Student: The target is a post-transcriptional regulator from Enterococcus: MKWWEKWYFGKSLRQKLSEFHGAGYEHVTIAELWEYCQWLWSKKKVQKKSEQRQLLQQVTPYDFFDYQQIQIRTHQESLQEMEDFSDLF

The starting binder is an antibody Fv: VH: EVQLVESGGGLVQPGGSLRLSCAASGFTFSISFMNWVRQAPGKGLEWVGEIEIKLFDYTTHYAESVKGRFTISRDDSKNSLYLQMNSLKTEDTAVYYCARPQPPIGDDHTEEERMSPWGQGTTVTVSS VL: DIVMTQTPLSLSVTPGQPASISCKSSQSLQVSEDLTYLNWVLQKPGQSPQRLIYEVSNRDSGVPDRFSGSGSGTDFTLKISRVEAEDVGVYYCMQLLDPITFGQGTKLEIK

Predicted structure:
């Protein structure tokens, strides 16, 4: 995160992280939440920072963990691809 | 009343050390990024460094001119900001200000959160 | 570091006359269409700095409406429509990106 992103989004990130932790998802980190937010803003094509912050406030644990399952599968597929490429050399 | 009060300035020999303090009141200190800014005699303002909040692991950033010699810390339970200055040089001679120049985090800010307080400054003189 | 260049470095103004101070940054301070991190700070003689303008054009509480800020991207201006004796001091533009930097300052004096 850039410095200005921390102060611009920091309150919303703290509030959302507290919501996740209060709901029993205590292992969710600020870095994981930030990564999800960047993906979500890109997917929804939201560029205005005020609208990005509003969207962050609507994030749910369900949608977050659905994203994480997609990331785990993509990483596993990427590792398999690298292994196959490595066998050719 | 929103207020920042620096203390701990004084006369020190080159190579010496000094610790500055800043007492904050009237705003939520624990969610505020805090900064040190200095002003050498007859010169302009120079940013010294900043410390982030607990959410970001109290990460610190420093101007290149002080990196490795100065350390910023904070105690949120005491609403206090600190500057430890080691290996002081004559060019560190300045008035040191505690400030909150960063915009408030989030939206729906209180009047206090919208303010950008500066302290009165504390003078550090590094001279043989 | 983002270099902030102020012009002029000194102004001598007859009371009641306008003043204008330019600030140019070495790179854009605009991080979105609705967000630009450029402030103006005044240091009156013998006093600590105080913010006048935040985010280009927003006056702080208690700042007279004769002060106005404008600009975008890399070019910014502070205007005083009618200079008064209490306006004397040094004006700094400052940017809040990484790391915070200030212009050289513009000293305003009464002629």
């Amino acid at each position: 995160m850039k410095w200005w992103e921390k102060w611009y989004f920091g309150k919303s990130l703290r509030q959302k992280l507290s919501e996740f932790h209060g709901a029993g998802y205590e292992h969710v980190t600020i870095a994981e939440l930030w990564e999800y937010c960047q993906w979500l803003w890109s997917k929804k094509k939201v560029q205005k920072k005020s609208e990005q912050r509003q969207l962050l406030q609507q994030v749910t644990p369900y949608d977050f963990f659905d994203y994480q399952q997609i990331q785990i599968r993509t990483h596993q597929e990427s590792l398999q691809e690298m292994e196959d490429f490595s066998d050719l050399f | 009343e929103v207020q920042l009060v620096e203390s701990g300035g004084g006369l020190v020999q080159p190579g010496g050390s000094l610790r500055l303090s800043c007492a904050a009141s009237g705003f939520t200190f624990s969610i505020s990024f805090m900064n040190w800014v200095r002003q050498a005699p007859g010169k302009g303002l120079e940013w010294v460094g900043e410390i982030e909040i607990k959410l970001f692991d109290y990460t610190t950033h420093y101007a290149e001119s002080v990196k490795g010699r100065f350390t910023i810390s904070r105690d949120d339970s005491k609403n206090s900001l600190y500057l430890q200055m080691n290996s002081l040089k004559t060019e560190d001679t300045a008035v040191y200000y505690c400030a909150r120049p960063q915009p408030p985090i989030g939206d729906d800010h209180t009047e206090e959160e919208r303010m950008s307080p500066w302290g009165q400054g504390t003078t550090v003189t590094v001279s043989s | 570091d983002i270099v902030m260049t102020q012009t002029p470095l000194s102004l001598s103004v007859t009371p009641g006359q306008p003043a204008s101070i330019s600030c140019k940054s070495s790179q854009s301070l605009q991080v979105s269409e609705d967000l630009t991190y450029l402030n103006w700070v005044l240091q009156k003689p013998g006093q600590s700095p105080q913010r006048l303008i935040y985010e280009v054009s927003n006056r702080d509480s208690g700042v007279p409406d004769r002060f106005s800020g404008s600009g975008s991207g890399t070019d910014f201006t502070l205007k005083i429509s009618r200079v008064e004796a209490e306006d004397v001091g040094v004006y700094y533009c400052m940017q809040l990106l990484d790391p915070i930097t200030f212009g050289q300052g513009t000293k305003l004096e009464i002629k």

How does it sit?

Tutor: All structures and binding changes here are computed, with none confirmed by measurement. H: and L: mark the heavy and light chains, each numbered sequentially; unprefixed residues are the target's. The antibody gathers around helical Trp3, Trp4 and Trp7, while CDR-H2 meets Lys6 and CDR-H3 reaches Lys11 and Arg53. Each mutant is compared with the incumbent, the best design so far.

Student: H:Phe33 rests on Lys6 and Trp7, and H:Glu52 forms a salt bridge with Lys6. How would you characterise H:p.Phe33Glu with H:p.Glu52Asp?

Tutor: Very unfavourable: predicted binding suffers greatly, and no reliable pose emerges. Replacing an aromatic face with a charge and shortening the bridging acid could both contribute.

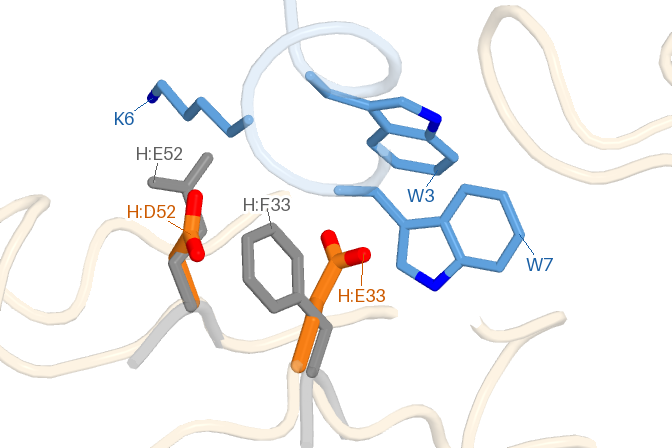
H:p.Phe33Glu and H:p.Glu52Asp near Trp3, Lys6 and Trp7, with old side chains gray, new ones orange and target residues blue. Only one of the repeated predictions is pictured each time, with dashes for its possible hydrogen bonds; a bond that most other predictions lack is treated as absent in the text.

Student: H:Phe56 touches Met1, Lys6 and Ile30; L:Tyr37 touches Trp4 and Trp7. Is H:p.Phe56Asn with L:p.Tyr37Leu likely to be harmful?

Tutor: No, it is predicted to be neutral, so the incumbent stays. H:Asn56 only grazes Lys6 and L:Leu37 keeps Trp4. New CDR-H3 contacts with Lys11 and Gln57 may offset the lost packing.

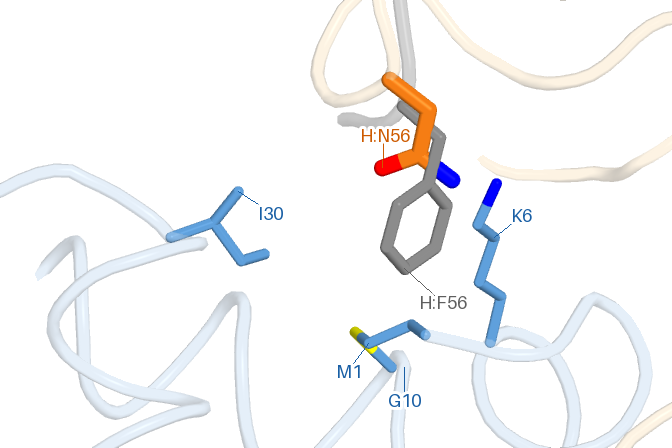
H:p.Phe56Asn beside Met1, Lys6, Gly10 and Ile30.

Student: What's the verdict on H:p.Phe56Glu, at that same site, with L:p.Asp98Leu, where the aspartate lies against Trp3?

Tutor: Unfavourable, with far weaker predicted binding. There is no dependable pose to inspect, though a charge may be poorly tolerated beside nonpolar Met1 and Ile30.

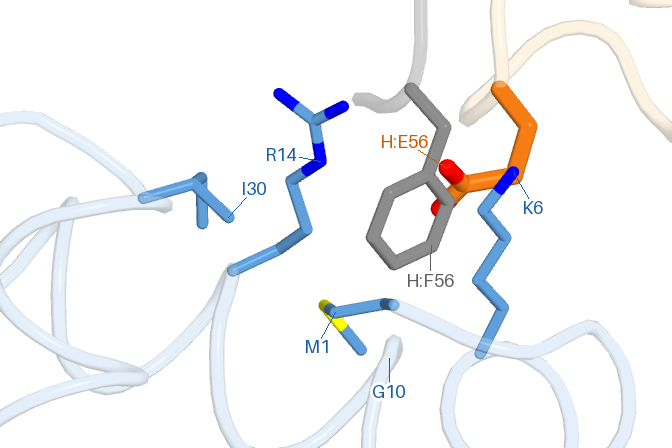
H:p.Phe56Glu among Met1, Lys6, Arg14 and Ile30.

Student: In CDR-L1, L:Val31 contacts Trp4, and L:Leu35 contacts Trp4 and Tyr8. Would L:p.Val31Met with L:p.Leu35Tyr be worth keeping?

Tutor: Not especially; modelled binding barely changes. L:Met31 still meets Trp4, L:Tyr35 lies against Trp7 and Tyr8, and H:His61 loses its packing against Trp3. The larger side chains seem merely to redistribute contacts.

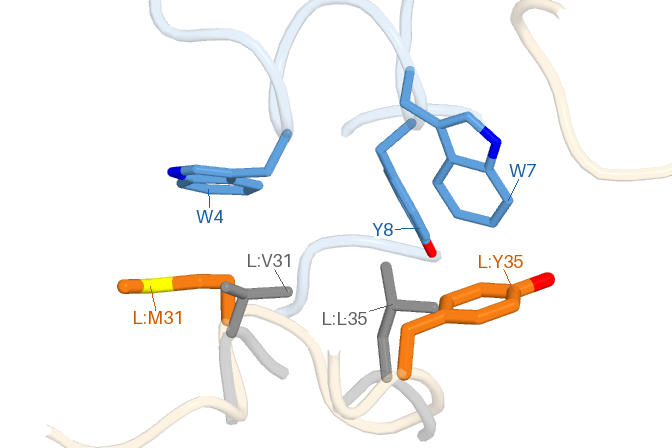
L:p.Leu35Tyr and L:p.Val31Met near Trp4, Trp7 and Tyr8, with the old binder laid onto the new pose.

Student: H:Ile105 sits against Gly10 and Lys11, and L:Leu96 against Trp7. Would H:p.Ile105Gln with L:p.Leu96Ile gain or lose affinity?

Tutor: It is predicted to gain, and becomes the incumbent. H:Gln105 contacts Trp7 and Lys11, and L:Ile96 keeps Trp7, although H:Glu50 stops packing against Trp3. Glutamine's reach and polar tip may suit this mixed aromatic and charged surface, but neither substitution is tested alone.

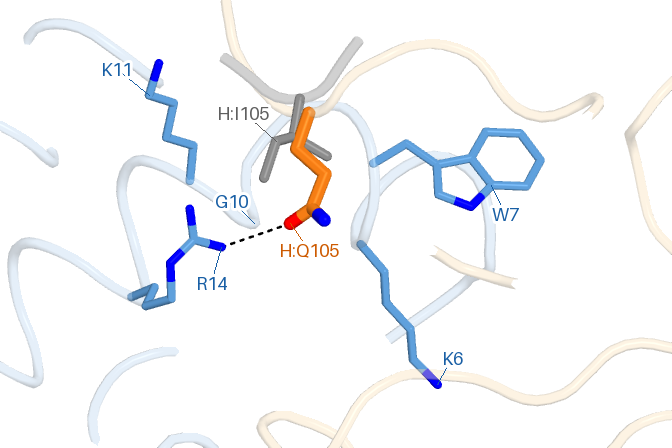
H:p.Ile105Gln beside Trp7, Gly10 and Lys11.

Student: L:Asp34 skims Lys48, Lys49 and Ser50, while L:Leu35 now contacts Trp4, Tyr8 and Lys49. What is the effect of L:p.Asp34Tyr with L:p.Leu35Ile?

Tutor: Unfavourable: computed binding suffers. L:Tyr34 leans on Lys48, but L:Ile35 retains only Tyr8 and Lys49. Isoleucine branches closer to the backbone and may fit less well, and removing an acid near lysines may also cost something.

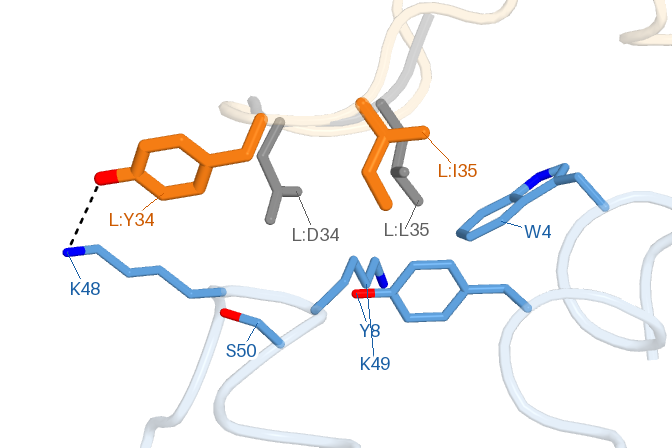
L:p.Leu35Ile and L:p.Asp34Tyr with Trp4, Tyr8, Lys48, Lys49 and Ser50.

Student: H:Phe56 still meets Met1, Lys6 and Ile30, and L:Ser32 touches Lys49. Is H:p.Phe56Thr with L:p.Ser32Asp likely to harm binding?

Tutor: Yes, severe harm is predicted. The antibody cannot be placed with confidence, so contacts offer no explanation, and either substitution could be responsible.

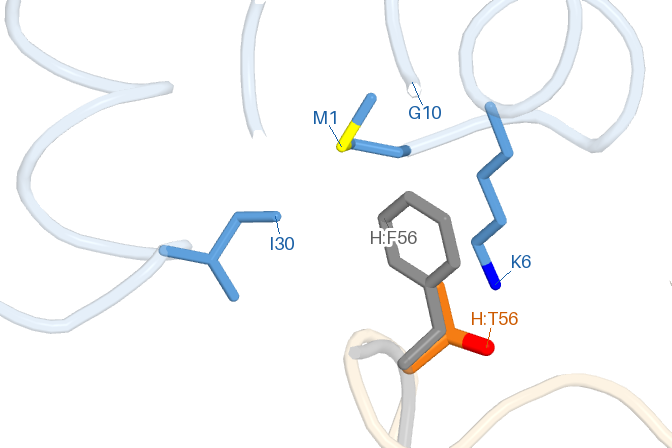
H:p.Phe56Thr near Met1, Lys6 and Ile30, with the mutant laid onto the earlier design's pose.

Student: L:Leu35 spans Trp4, Tyr8 and Lys49, and L:Ile96 touches Trp7. What's the verdict on L:p.Leu35Ile with L:p.Ile96Asp?

Tutor: Unfavourable, with weaker expected binding. L:Ile35 again misses Trp4, and L:Asp96 leaves Trp7, just brushing Trp3. The Arg53 salt bridge passes from H:Asp107 to H:Asp108. Reduced nonpolar cover on Trp4 and Trp7 is a plausible cause.

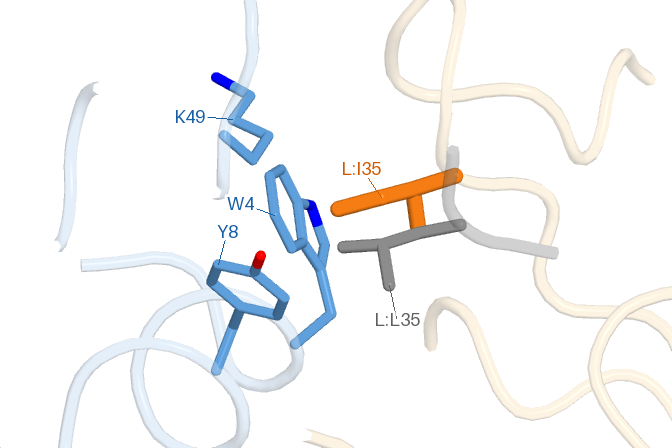
L:p.Leu35Ile beside Trp4, Tyr8 and Lys49.

Student: In CDR-L3, L:Ile96 rests on Trp7 and L:Leu97 on Trp4. If L:p.Ile96Leu and L:p.Leu97Lys were adopted, would they be worth keeping?

Tutor: Yes, predicted binding improves. The new incumbent keeps H:Gln105, restores L:Leu96 and adds L:Lys97. Both changed residues only skim the tryptophans, while H:Glu50 regains Trp3 and L:Asp98 loses it. These contacts do not readily explain the gain.

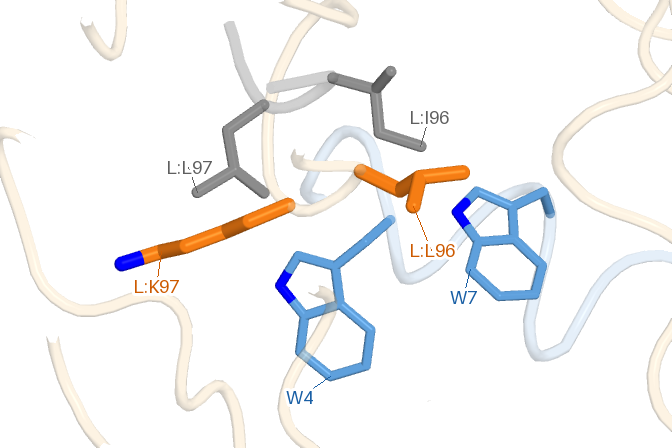
L:p.Ile96Leu and L:p.Leu97Lys near Trp4 and Trp7.

Student: H:Glu50 touches Trp3, and H:Glu52 pairs with Lys6. How would you characterise H:p.Glu50Tyr with H:p.Glu52Tyr?

Tutor: Unfavourable: modelled binding suffers. Both tyrosines contact Trp3, and H:Tyr52 also touches Lys6, but the salt bridge disappears, as does H:His61's packing on Trp3. Aromatic bulk apparently fails to repay those losses.

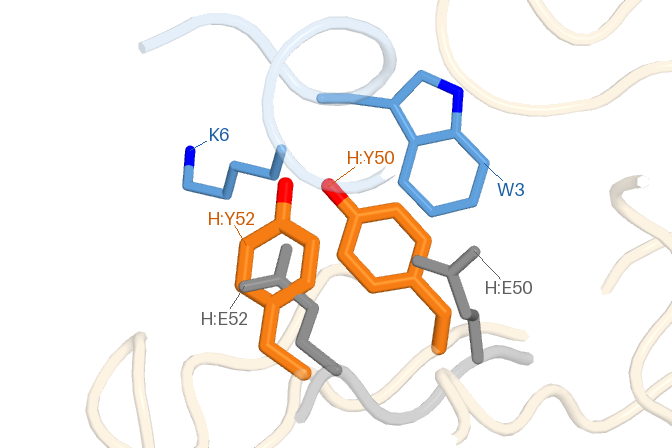
H:p.Glu52Tyr and H:p.Glu50Tyr beside Trp3 and Lys6.

Student: With H:Glu52 bridging to Lys6 and L:Lys97 grazing Trp3 and Trp4, is H:p.Glu52Arg with L:p.Lys97Gly likely to be harmful?

Tutor: Yes, it is predicted to be very harmful, and no trustworthy pose results. Arginine probably turns attraction to Lys6 into repulsion, and glycine may also loosen CDR-L3.

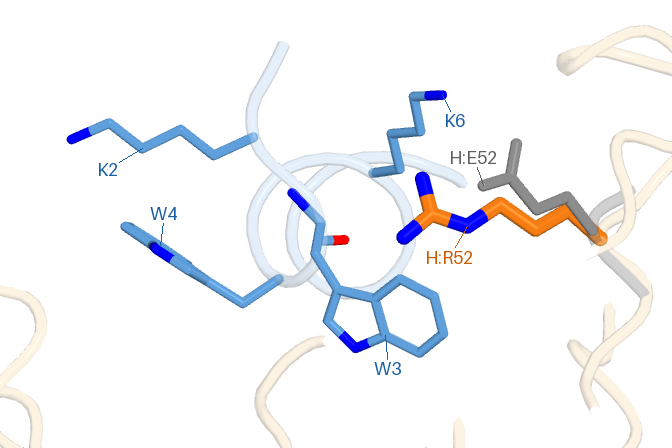
H:p.Glu52Arg near Lys2, Trp3, Trp4 and Lys6, with the mutant laid onto the earlier design's pose.

Student: H:Leu55 lies against Leu13, Arg14 and Ile30, while L:Pro99 hardly reaches Trp3. Your verdict on H:p.Leu55Ile with L:p.Pro99Asn?

Tutor: Neutral. Computed binding is about the same, and the incumbent stays. H:Ile55 keeps Arg14 and Ile30, and L:Asn99 remains marginal. A conservative swap and a peripheral change seem to disturb little.

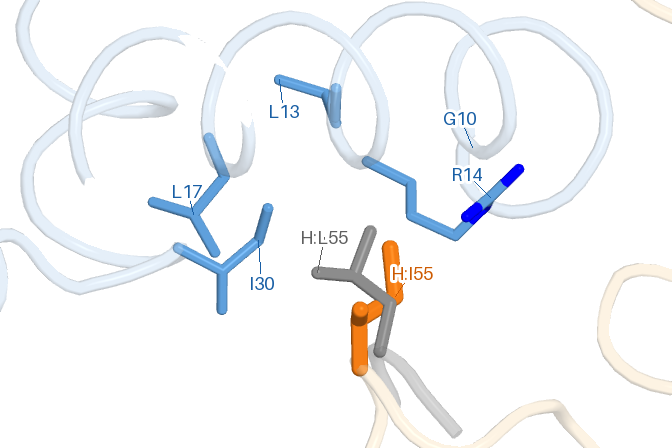
H:p.Leu55Ile among Leu13, Arg14, Leu17 and Ile30.

Student: H:Gly106 brushes Arg53. L:Asp34 now contacts Lys48 and hydrogen-bonds to the Lys49 and Ser50 backbone and the Ser50 side chain. Would H:p.Gly106Thr with L:p.Asp34Pro be worth adopting?

Tutor: No, predicted binding declines. H:Thr106 reaches Lys11, but L:Pro34 makes no lasting contact, L:Leu35 loses Lys49 and L:Tyr37 loses Trp7. Proline cannot reproduce the aspartate's hydrogen bonds and may reshape the loop.

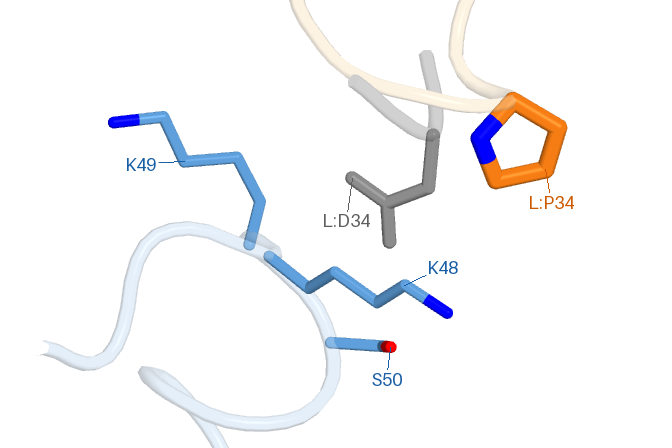
L:p.Asp34Pro beside Lys48, Lys49 and Ser50.

Student: H:Phe56 now covers Met1, Lys6 and Gly10, and L:Leu96 lightly touches Trp3, Trp4 and Trp7. Would H:p.Phe56Tyr with L:p.Leu96Ala gain or lose affinity?

Tutor: It is expected to lose a great deal. H:Tyr56 keeps Met1 and Lys6 and hydrogen-bonds to the Lys6 backbone, but leaves Gly10. L:Ala96 contacts Trp3, while H:Gln105 loses Trp7 and H:His61 loses Trp3. The added hydroxyl, the smaller alanine or both may shift the fit.

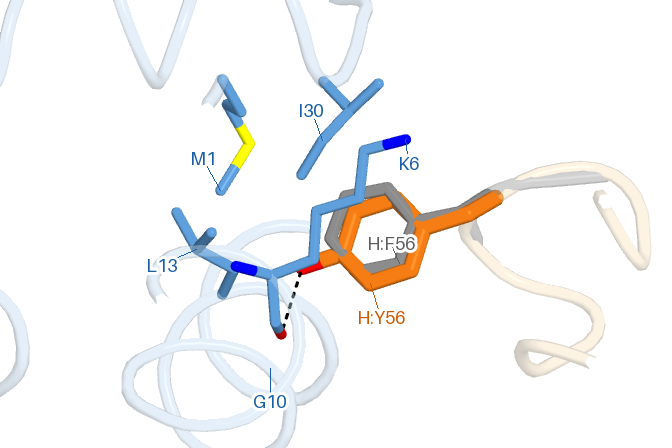
H:p.Phe56Tyr with Met1, Lys6, Gly10 and Ile30.

Student: H:Phe33 meets Lys6 and Trp7, and L:Leu35 currently meets Tyr8 and Lys49. What effect does H:p.Phe33Thr with L:p.Leu35Ile have?

Tutor: An unfavourable one: predicted binding suffers. H:Thr33 scarcely reaches Trp7, whereas L:Ile35 keeps its partners. That points toward the missing ring, although the isoleucine may contribute.

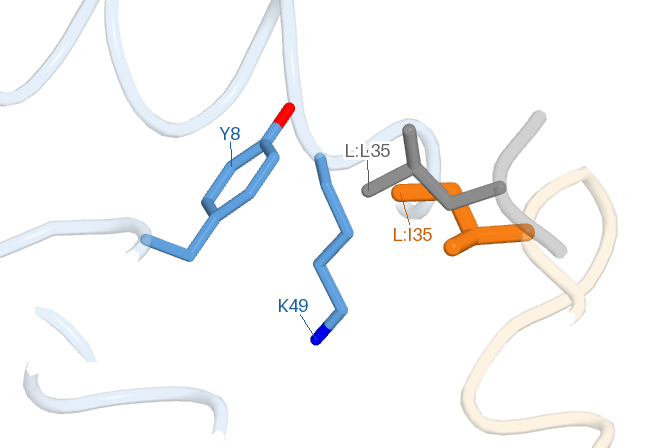
L:p.Leu35Ile near Tyr8 and Lys49.

Student: H:Glu50 contacts Trp3, and L:Val31 contacts Trp4. Is H:p.Glu50Tyr with L:p.Val31Met likely to hurt?

Tutor: Yes, modelled binding weakens. Both contacts persist, and the L:Lys97 backbone gains a hydrogen bond to Trp3, but H:His61 again loses its packing there. Tyrosine may crowd this site, though the contacts do not settle it.

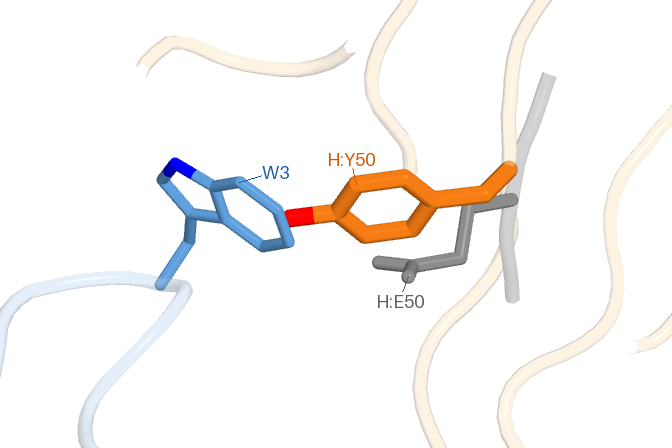
H:p.Glu50Tyr beside Trp3.

Student: H:His109 hydrogen-bonds to Lys11, and L:Tyr37 lies against Trp4 and Trp7. Would H:p.His109Leu with L:p.Tyr37Leu gain or lose affinity?

Tutor: It is predicted to gain, and becomes the incumbent. H:Leu109 rests against Lys11, perhaps along its hydrocarbon stem, and L:Leu37 keeps both tryptophans. Leucine appears sufficient at L:37, as in the earlier neutral mutant, but neither pairing isolates its contribution.

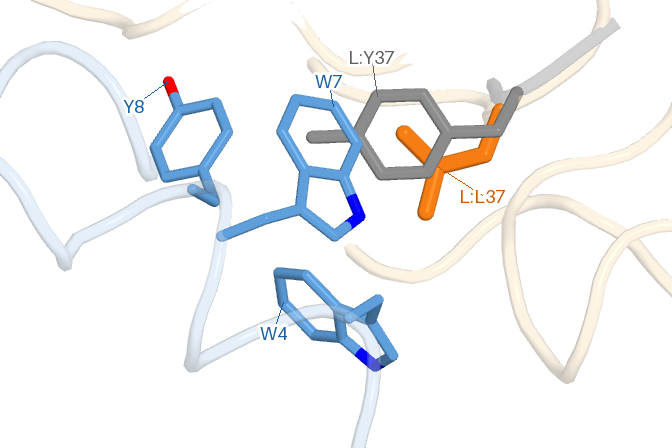
L:p.Tyr37Leu near Trp4, Trp7 and Tyr8.

Student: Which design is best overall?

Tutor: This incumbent: VH: EVQLVESGGGLVQPGGSLRLSCAASGFTFSISFMNWVRQAPGKGLEWVGEIEIKLFDYTTHYAESVKGRFTISRDDSKNSLYLQMNSLKTEDTAVYYCARPQPPQGDDLTEEERMSPWGQGTTVTVSS VL: DIVMTQTPLSLSVTPGQPASISCKSSQSLQVSEDLTLLNWVLQKPGQSPQRLIYEVSNRDSGVPDRFSGSGSGTDFTLKISRVEAEDVGVYYCMQLKDPITFGQGTKLEIK

It carries H:p.Ile105Gln, H:p.His109Leu, L:p.Tyr37Leu and L:p.Leu97Lys. Its predicted binding is far better than the starting design's, and its interface is modelled with confidence.

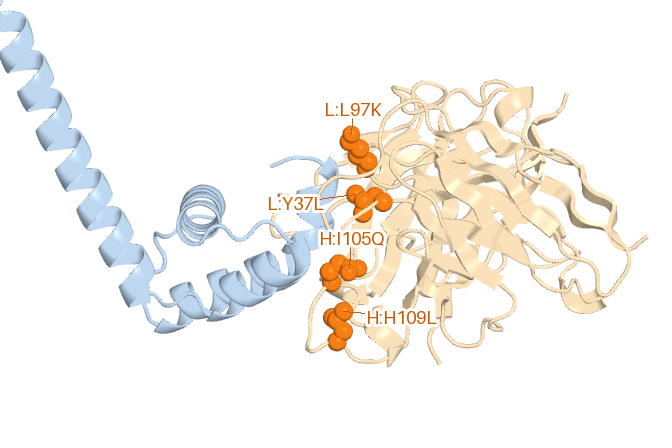
The whole final complex, target pale blue and binder pale orange, with side chains that differ from the start as orange spheres.

Student: What does this target want from a binder?

Tutor: The predictions favour close, largely nonpolar cover for its tryptophans: H:Phe33 and L:Leu96 on Trp7, and L:Val31, L:Leu35 and L:Leu37 on Trp4. H:Gln105 adds contact with Trp7 and Tyr8, H:Glu50 and H:His61 meet Trp3, and H:Leu55 and H:Phe56 cover the patch around Met1, Gly10 and Ile30.

Around that core, they favour acids facing the target's basic and polar groups: H:Glu52 at Lys6, H:Asp107 at Arg53, L:Asp34 at Lys49 and Ser50, and H:Asp108 at Lys11, with H:Leu109 packed alongside.

Because the substitutions come in pairs, individual blame is uncertain. Still, the predictions disfavour mutants that replace H:Phe33, H:Glu52 or L:Asp34, or that put tyrosine at H:50, isoleucine at L:35, or aspartate or alanine at L:96. Phenylalanine is the safest choice at H:56, where only the asparagine mutant holds level.